Q: A methionine, with its flexible, sulfur-bearing side chain, sits midway along a helix of our target, a DnaJ domain protein from Blumeria. A 67-residue minibinder is modelled against it.

The target is: MRMSFPRYISRGLDRTSCLQICGRCMTNSNPLSRGRNLATKTYYELFPETLKAGPPPAGTFHVDSRALRGEFLQLQAVSHPDRHAASAKGAAEAESAQINEAYSVLQNSLARAQYLLSLKGINVTADDMATPEPELLMEVMEVMEEIDETDSQDDLEKLRSVNSHKIKRSEDILEQAFGRDDWEDARRETIRLKYWTNIKNRINDLEYSGNAGEPRKCEDI

The starting binder is: MSEAGKREYKIGLRVQATVYLYQRWAATGGKDPAHEAEFRDTKPKYRAKMTDAERAEFDRRWNAATA

In silico complex, binder last:
């Protein structure tokens, strides 16, 4: 049986990159007049058409994926290094990389939740994932056992459907928690969402390998 | 994660779940038959899915956690 735990996004480094891009505009100004830029330059600022209200609680946790993708593609068309002279390619590459990173984070609900928590200095750690709260532990163990016992693609698809509902429920809870600035509840639900996302990935691996109806001797985990 | 790492992670979760069930039953002073049944059914079920080496490691961690 394979259970993947995705690696965490590095703490703080991406925010440093955002600040570096804006640093030249701020070199000679007193931060007091800019103290109300809400202390962070966020990935949300890169997508002002789709995300005009900014991050929660001012904006929503839910993101219009179609609109975000459309705006992302427009931004990449302007900033792509192939559209610039050789002398400007380094700056264009940095800008394109920043836009790519912001899109990859904001288009994925788990990554988006982790990012929002990181803006408050809250990180889901390896210890959090290694030592879940007991009720979550038992729920995860039940699902993992059902996956281990699956013997057909039809049963695997039923498990996928159940897991998709768990993911949707977690996203709805995150909408409410971020909307209320309930960061502890958001942290707790992000841990749950990460487990359900890992299970989704495991189900995807099994479905594409075609091993669900056979002994799992070649599915390395 | 390597195949060995995945097996190690699953052992860890199974130990934690078994310890939790035991402690929950013990918190009732041993007087809750449903909690007792959950513990007594779960531990052998997990061990039955393991190789001899995995069981040895499970037992080592279980003994350490409940000593």
């Amino acid at each position: 049986m394979r259970m993947s735990f995705p690696r965490y996004i590095s703490r703080g480094l991406d925010r440093t990159s955002c600040l570096q891009i804006c640093g030249r505009c701020m070199t000679n100004s007193n931060p007091l007049s800019r103290g109300r830029n809400l202390a962070t330059k966020t990935y949300y600022e890169l997508f002002p058409e789709t995300l005009k209200a900014g991050p929660p609680p001012a904006g929503t946790f839910h993101v219009d994926s179609r609109a975000l993708r459309g705006e992302f593609l427009q931004l990449q068309a302007v900033s792509h290094p192939d559209r610039h002279a050789a002398s400007a390619k380094g700056a264009a590459e940095a800008e394109s990389a920043q836009i790519n990173e912001a899109y990859s984070v904001l288009q994925n609900s788990l990554a988006r939740a982790q990012y929002l928590l990181s803006l408050k200095g809250i990180n889901v750690t390896a210890d959090d994932m290694a030592t879940p709260e007991p009720e979550l532990l038992m729920e995860v163990m039940e699902v993992m056992e059902e996956i281990d016992e699956t013997d057909s693609q039809d049963d695997l698809e039923k498990l996928r459907s159940v897991n998709s509902h768990k993911i949707k429920r977690s996203e709805d809870i995150l909408e409410q928690a971020f909307g209320r600035d309930d960061w502890e509840d958001a942290r707790r639900e992000t841990i749950r969402l990460k487990y359900w996302t890992n299970i989704k990935n495991r189900i995807n691996d099994l479905e594409y390998s075609g091993n669900a109806g056979e002994p799992r001797k070649c599915e390395d985990i | 994660m390597s195949e060995a790492g995945k097996r190690e992670y699953k052992i860890g979760l199974r130990v934690q779940a078994t310890v939790y069930l035991y402690q929950r039953w013990a918190a009732t002073g041993g007087k809750d038959p449903a909690h007792e049944a959950e513990f007594r059914d779960t531990k052998p079920k997990y061990r039955a899915k393991m190789t001899d080496a995995e069981r040895a490691e499970f037992d080592r961690r279980w003994n350490a956690a409940t000593a």

How do they meet?

A: That methionine, target M141, touches L13 and R14 on the binder's first helix and Y46 on its second. All structures here, and all verdicts on binding, are computed rather than measured.

Q: The starting design is our reference. Binder Y46 rests against target M141. Any binding penalty from Y46V?

A: Yes, a large predicted penalty. No reliable bound arrangement emerges, probably because valine is too short to cover the methionine as the aromatic ring does.

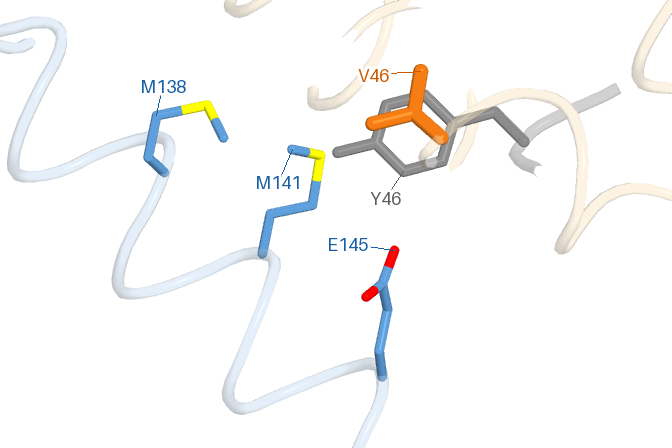
Y46V near target M138, M141 and E145, with the old side chain gray, the new one orange and target residues blue. These views use one predicted model apiece and draw its polar contacts as dashes; the discussion ignores those that don't recur across predictions.

Q: Binder E3, early in the first helix, has no lasting partner. Would E3M be considered affinity-maturing?

A: No, predicted affinity stays flat. Methionine only grazes target D220, while binder L13 and K49 lose some packing. The edit is not kept.

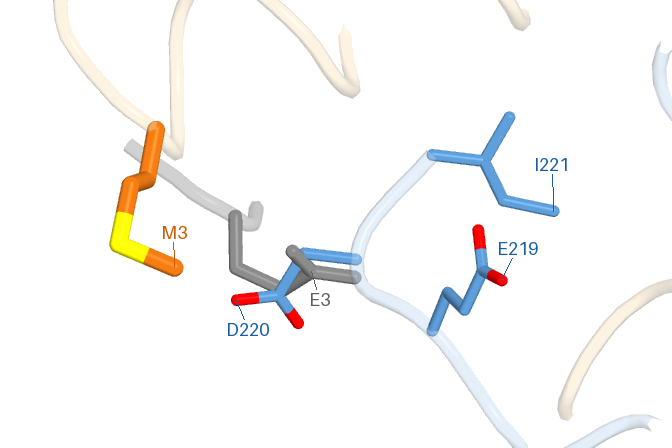
E3M beside target E219, D220 and I221.

Q: Binder L21 touches target M138, and K45, on the second helix, touches E145. Might the L21V/K45E mutant bind more poorly?

A: Yes, much poorer binding is expected, with no convincing placement. Valine shortens a hydrophobic contact, and glutamate puts negative charge beside an acid. Either could be responsible.

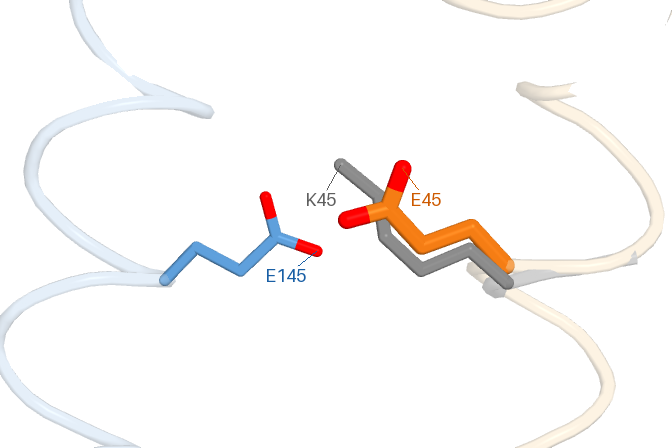
K45E near target E145, with the mutant laid onto the reference pose.

Q: Binder Q16 hydrogen-bonds to the backbone of target A130 and lies against T131. Does Q16I improve binding, or is it a liability?

A: It's a severe predicted liability, leaving the binder's position uncertain. Isoleucine branches close to the backbone and may fit badly where glutamine is slender and flexible.

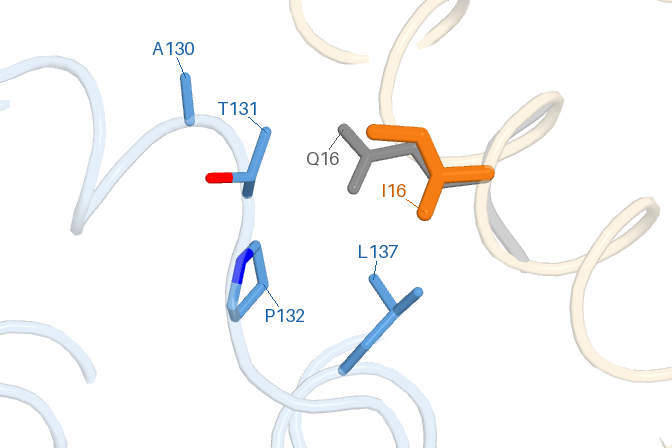
Q16I laid onto the reference pose, near target A130, T131 and L137.

Q: Binder K10 touches target M144, while R14 touches M141 and forms a salt bridge with D148. Suppose K10F and R14I were present. Would this become a poorer binder?

A: Yes, a far poorer one in prediction, without a trustworthy complex. These stiffer hydrophobic side chains may be the wrong shapes here, though their effects cannot be separated.

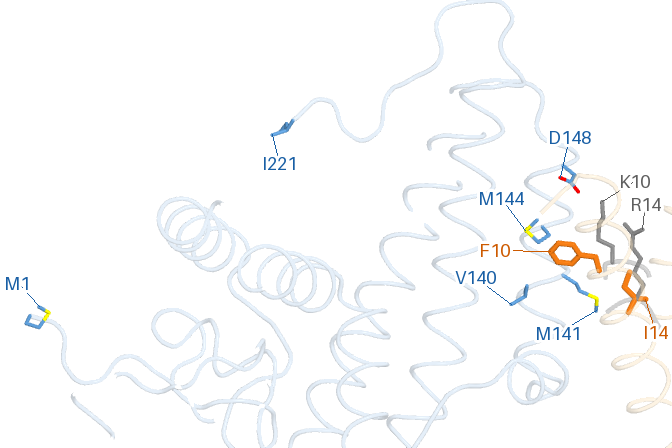
K10F and R14I near target M141, M144 and D148.

Q: Any penalty from replacing that same lysine and arginine through K10T and R14F?

A: None predicted, and no bonus either. The binder shifts, with T10 hydrogen-bonding to target D220 and the I221 backbone, and F14 meeting M141 and C218. Binder K49 now pairs with D148, while L13 leaves M141 and M144. Gains plausibly offset losses, so R14's salt bridge looks replaceable. The reference stays.

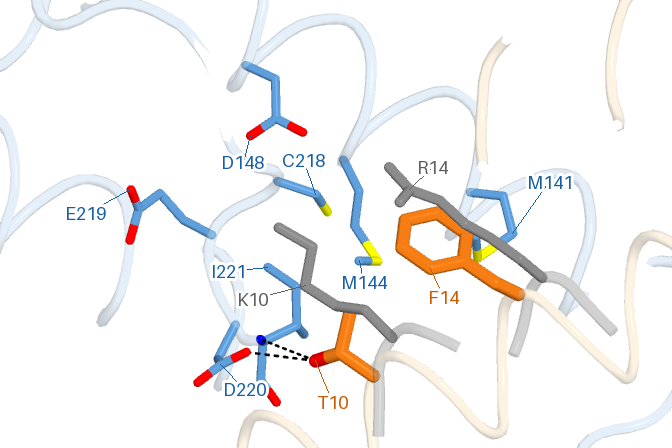
K10T and R14F with target M141, C218, D220 and I221.

Q: Binder Y9 hydrogen-bonds to the backbone of target M129, and K49 forms a salt bridge with E145. Would Y9V with K49N mature affinity?

A: No, computed affinity is about level. In a shifted pose, neither new residue holds a contact, suggesting that both polar links are dispensable here. Neither edit carries forward.

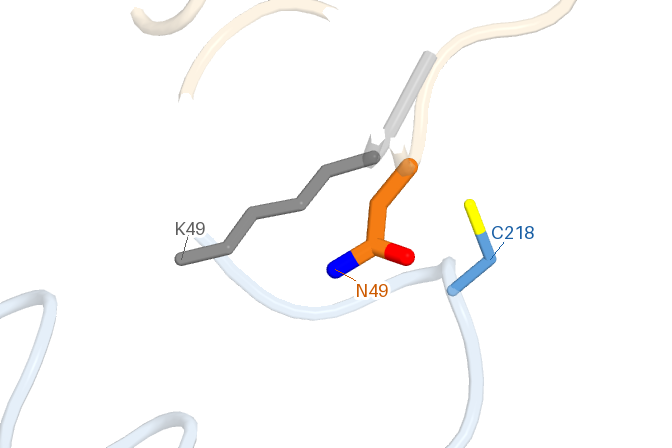
K49N near target C218, with the old binder laid onto the new pose.

Q: Back at binder Q16, beside target A130 and T131, might the Q16K mutant bind more poorly?

A: No, similar binding is expected, and glutamine stays. The pose adjusts, and lysine lies against both residues without the hydrogen bond. A flexible, unbranched chain may matter more than that bond.

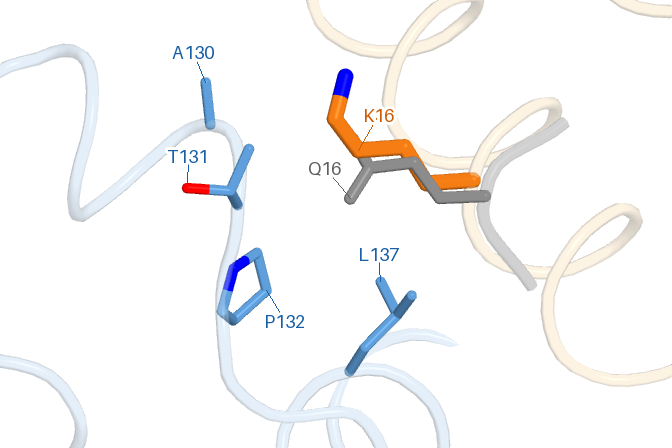
Q16K with target A130, T131, P132 and L137.

Q: Does E3D, shortening the binder's unpartnered glutamate, improve binding or hurt it?

A: Neither; it's predicted to be neutral and is left behind. The pose moves and binder L13 loses target M144, but aspartate keeps the charge and likewise finds no partner.

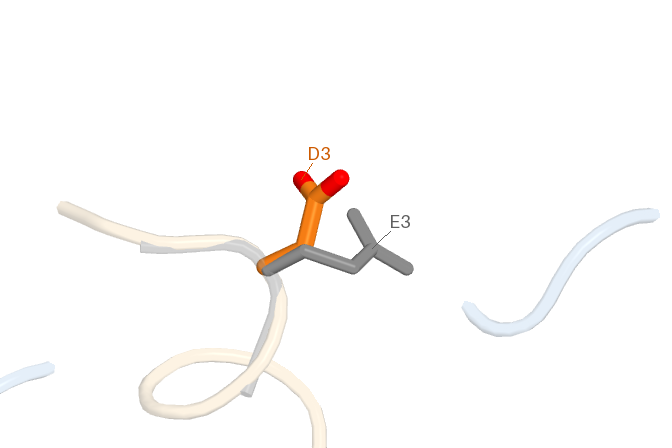
E3D, with the old binder laid onto the new pose and no target residue close enough to draw.

Q: Binder L13 nestles among target L137, M141 and M144, and Q16 bonds to A130. With L13K and Q16G, would binding be poorer?

A: Yes, far poorer by prediction, with no dependable docking. Lysine brings charge into a hydrophobic patch, while glycine removes a side chain and may loosen the helix. Both could contribute.

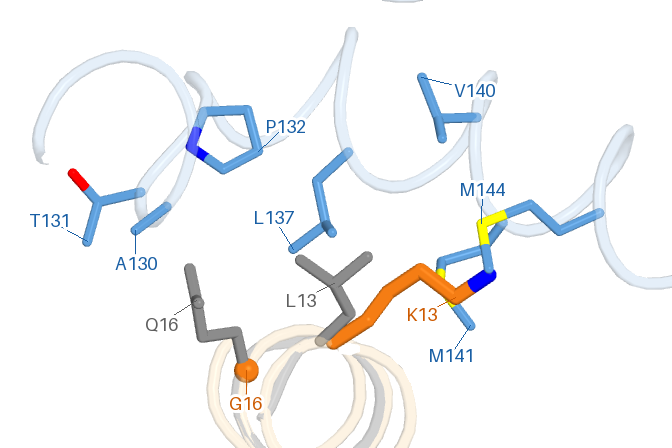
L13K and Q16G laid onto the reference pose, near target A130, L137, M141 and M144.

Q: Binder K10 and L13 both touch target M144. Any penalty from K10R with L13G?

A: Yes, a heavy computed penalty, and the complex is poorly defined. Arginine preserves the charge, so losing leucine's hydrophobic bulk is the likelier cause, although neither edit is assessed alone.

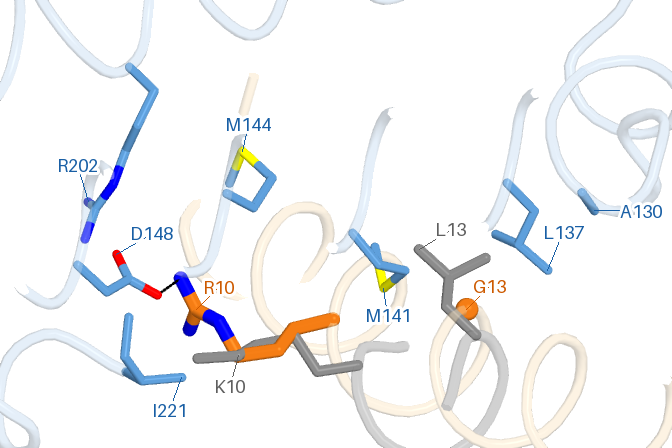
K10R and L13G near target L137, M141, M144 and D148.

Q: Binder K45 and K49 both lean on target E145, the latter through a salt bridge. Would K45G with K49R mature affinity?

A: No, it sharply erodes predicted affinity, and no clear binding mode remains. Glycine might destabilize the second helix, or arginine's broader tip might fit poorly.

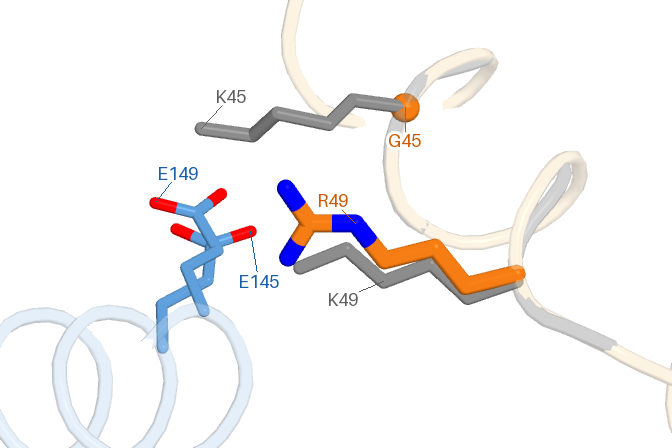
K45G and K49R laid onto the reference pose, near target E145 and E149.

Q: Binder K6, on the first helix, touches D220 near the target's end. Might the K6W mutant bind more poorly?

A: No, it is expected to bind far better, and becomes the reference. Tryptophan settles against target M144 and R202. As the binder shifts, its E3 forms a salt bridge with R202 and its Y9 reaches M144. The broad ring probably suits both methionine's nonpolar chain and arginine's flat, charged end.

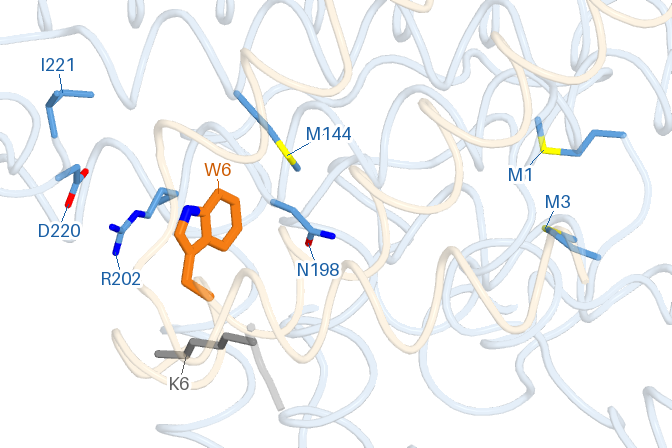
K6W with target M144, N198, R202 and D220.

Q: Binder A17 touches target L137 and M138, while R40, on the second helix, has no regular contact. Does A17I with R40P improve binding, or is it a liability?

A: It improves predicted binding, and both edits join the reference. In a different pose, I17 touches L137, M138 and M141, while P40 stays unengaged. Fuller hydrophobic packing is a plausible reason, but proline could also reshape its helix.

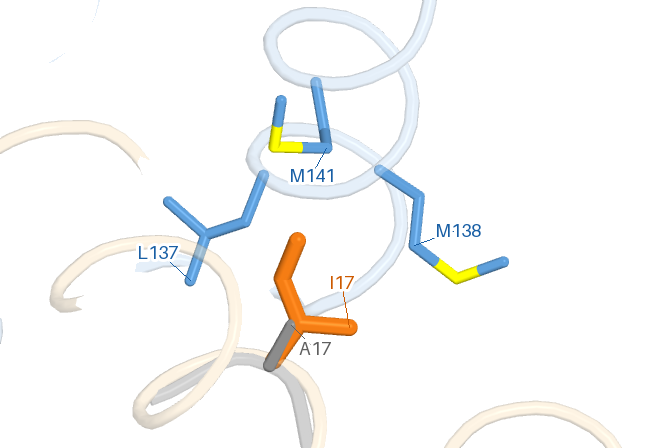
A17I with target L137, M138 and M141, the old binder laid onto the new pose.

Q: Binder Y20 now touches target P134 and L137 and hydrogen-bonds to the M129 backbone; I11 lacks a partner. Suppose I11L and Y20L were present. Would this become a poorer binder?

A: No, a better one as modelled, so both enter the reference. L20 retains only P134, and L11 makes no lasting contact. The pose shifts, bringing binder K10 and L13 onto M144, while W6 trades N201 and D205 for a hydrogen bond to D148. The smaller residue at 20 may let the helix seat better, but the gain belongs to the pair.

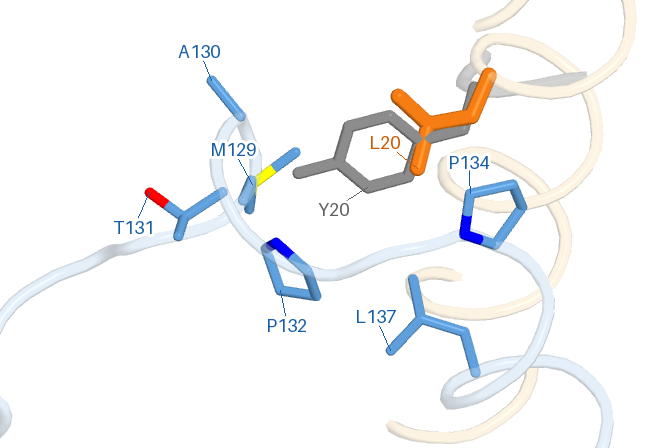
Y20L near target M129, P134 and L137.

Q: Binder R7 has no stable contact, and Q16 now lies against target L137. Any penalty from R7A with Q16L?

A: None predicted, and no bonus, so neither is kept. Leucine maintains the L137 contact, while binder L13 slips off M144. Position 16 apparently needs no polar tip in this pose.

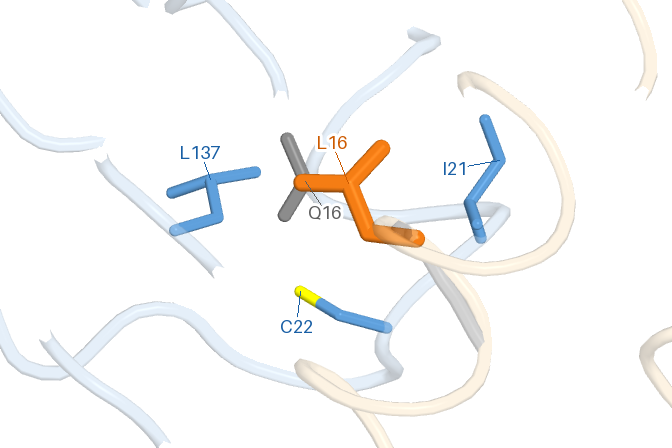
Q16L near target I21, C22 and L137, with the old binder laid onto the new pose.

Q: Which design ranks best overall?

A: The one carrying K6W, I11L, A17I, Y20L and R40P. Its interface is confidently modelled, and its predicted binding is far better than the start's.

Its sequence is: MSEAGWREYKLGLRVQITVLLYQRWAATGGKDPAHEAEFPDTKPKYRAKMTDAERAEFDRRWNAATA

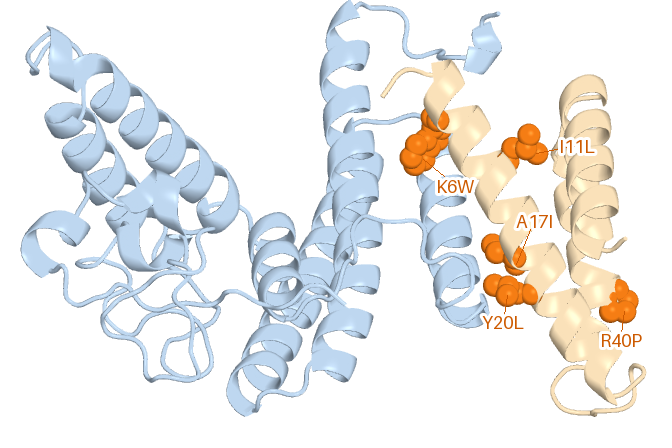
The final complex, target pale blue and binder pale orange, with side chains that differ from the start as orange spheres.

Q: What does this target want from a binder?

A: The predictions favor hydrophobic cover along the target's methionine-rich helix. The clearest gain is tryptophan at binder position 6, against target M144 and R202. Aliphatic side chains at 13, 17, 20 and 21 cover the stretch from P134 to M144, and tyrosine at 46 rests on M141. Around them, complementary charges pair binder E3 with R202, K10 with D148, R14 and K49 with E145, and R24 with E135, though some salt bridges appear exchangeable.

The predictions disfavor valine at 46 and, in the starting pose, isoleucine at 16. Paired edits also warn, less specifically, against lysine at 13, glycine in the contacting helices, and an acid facing target E145.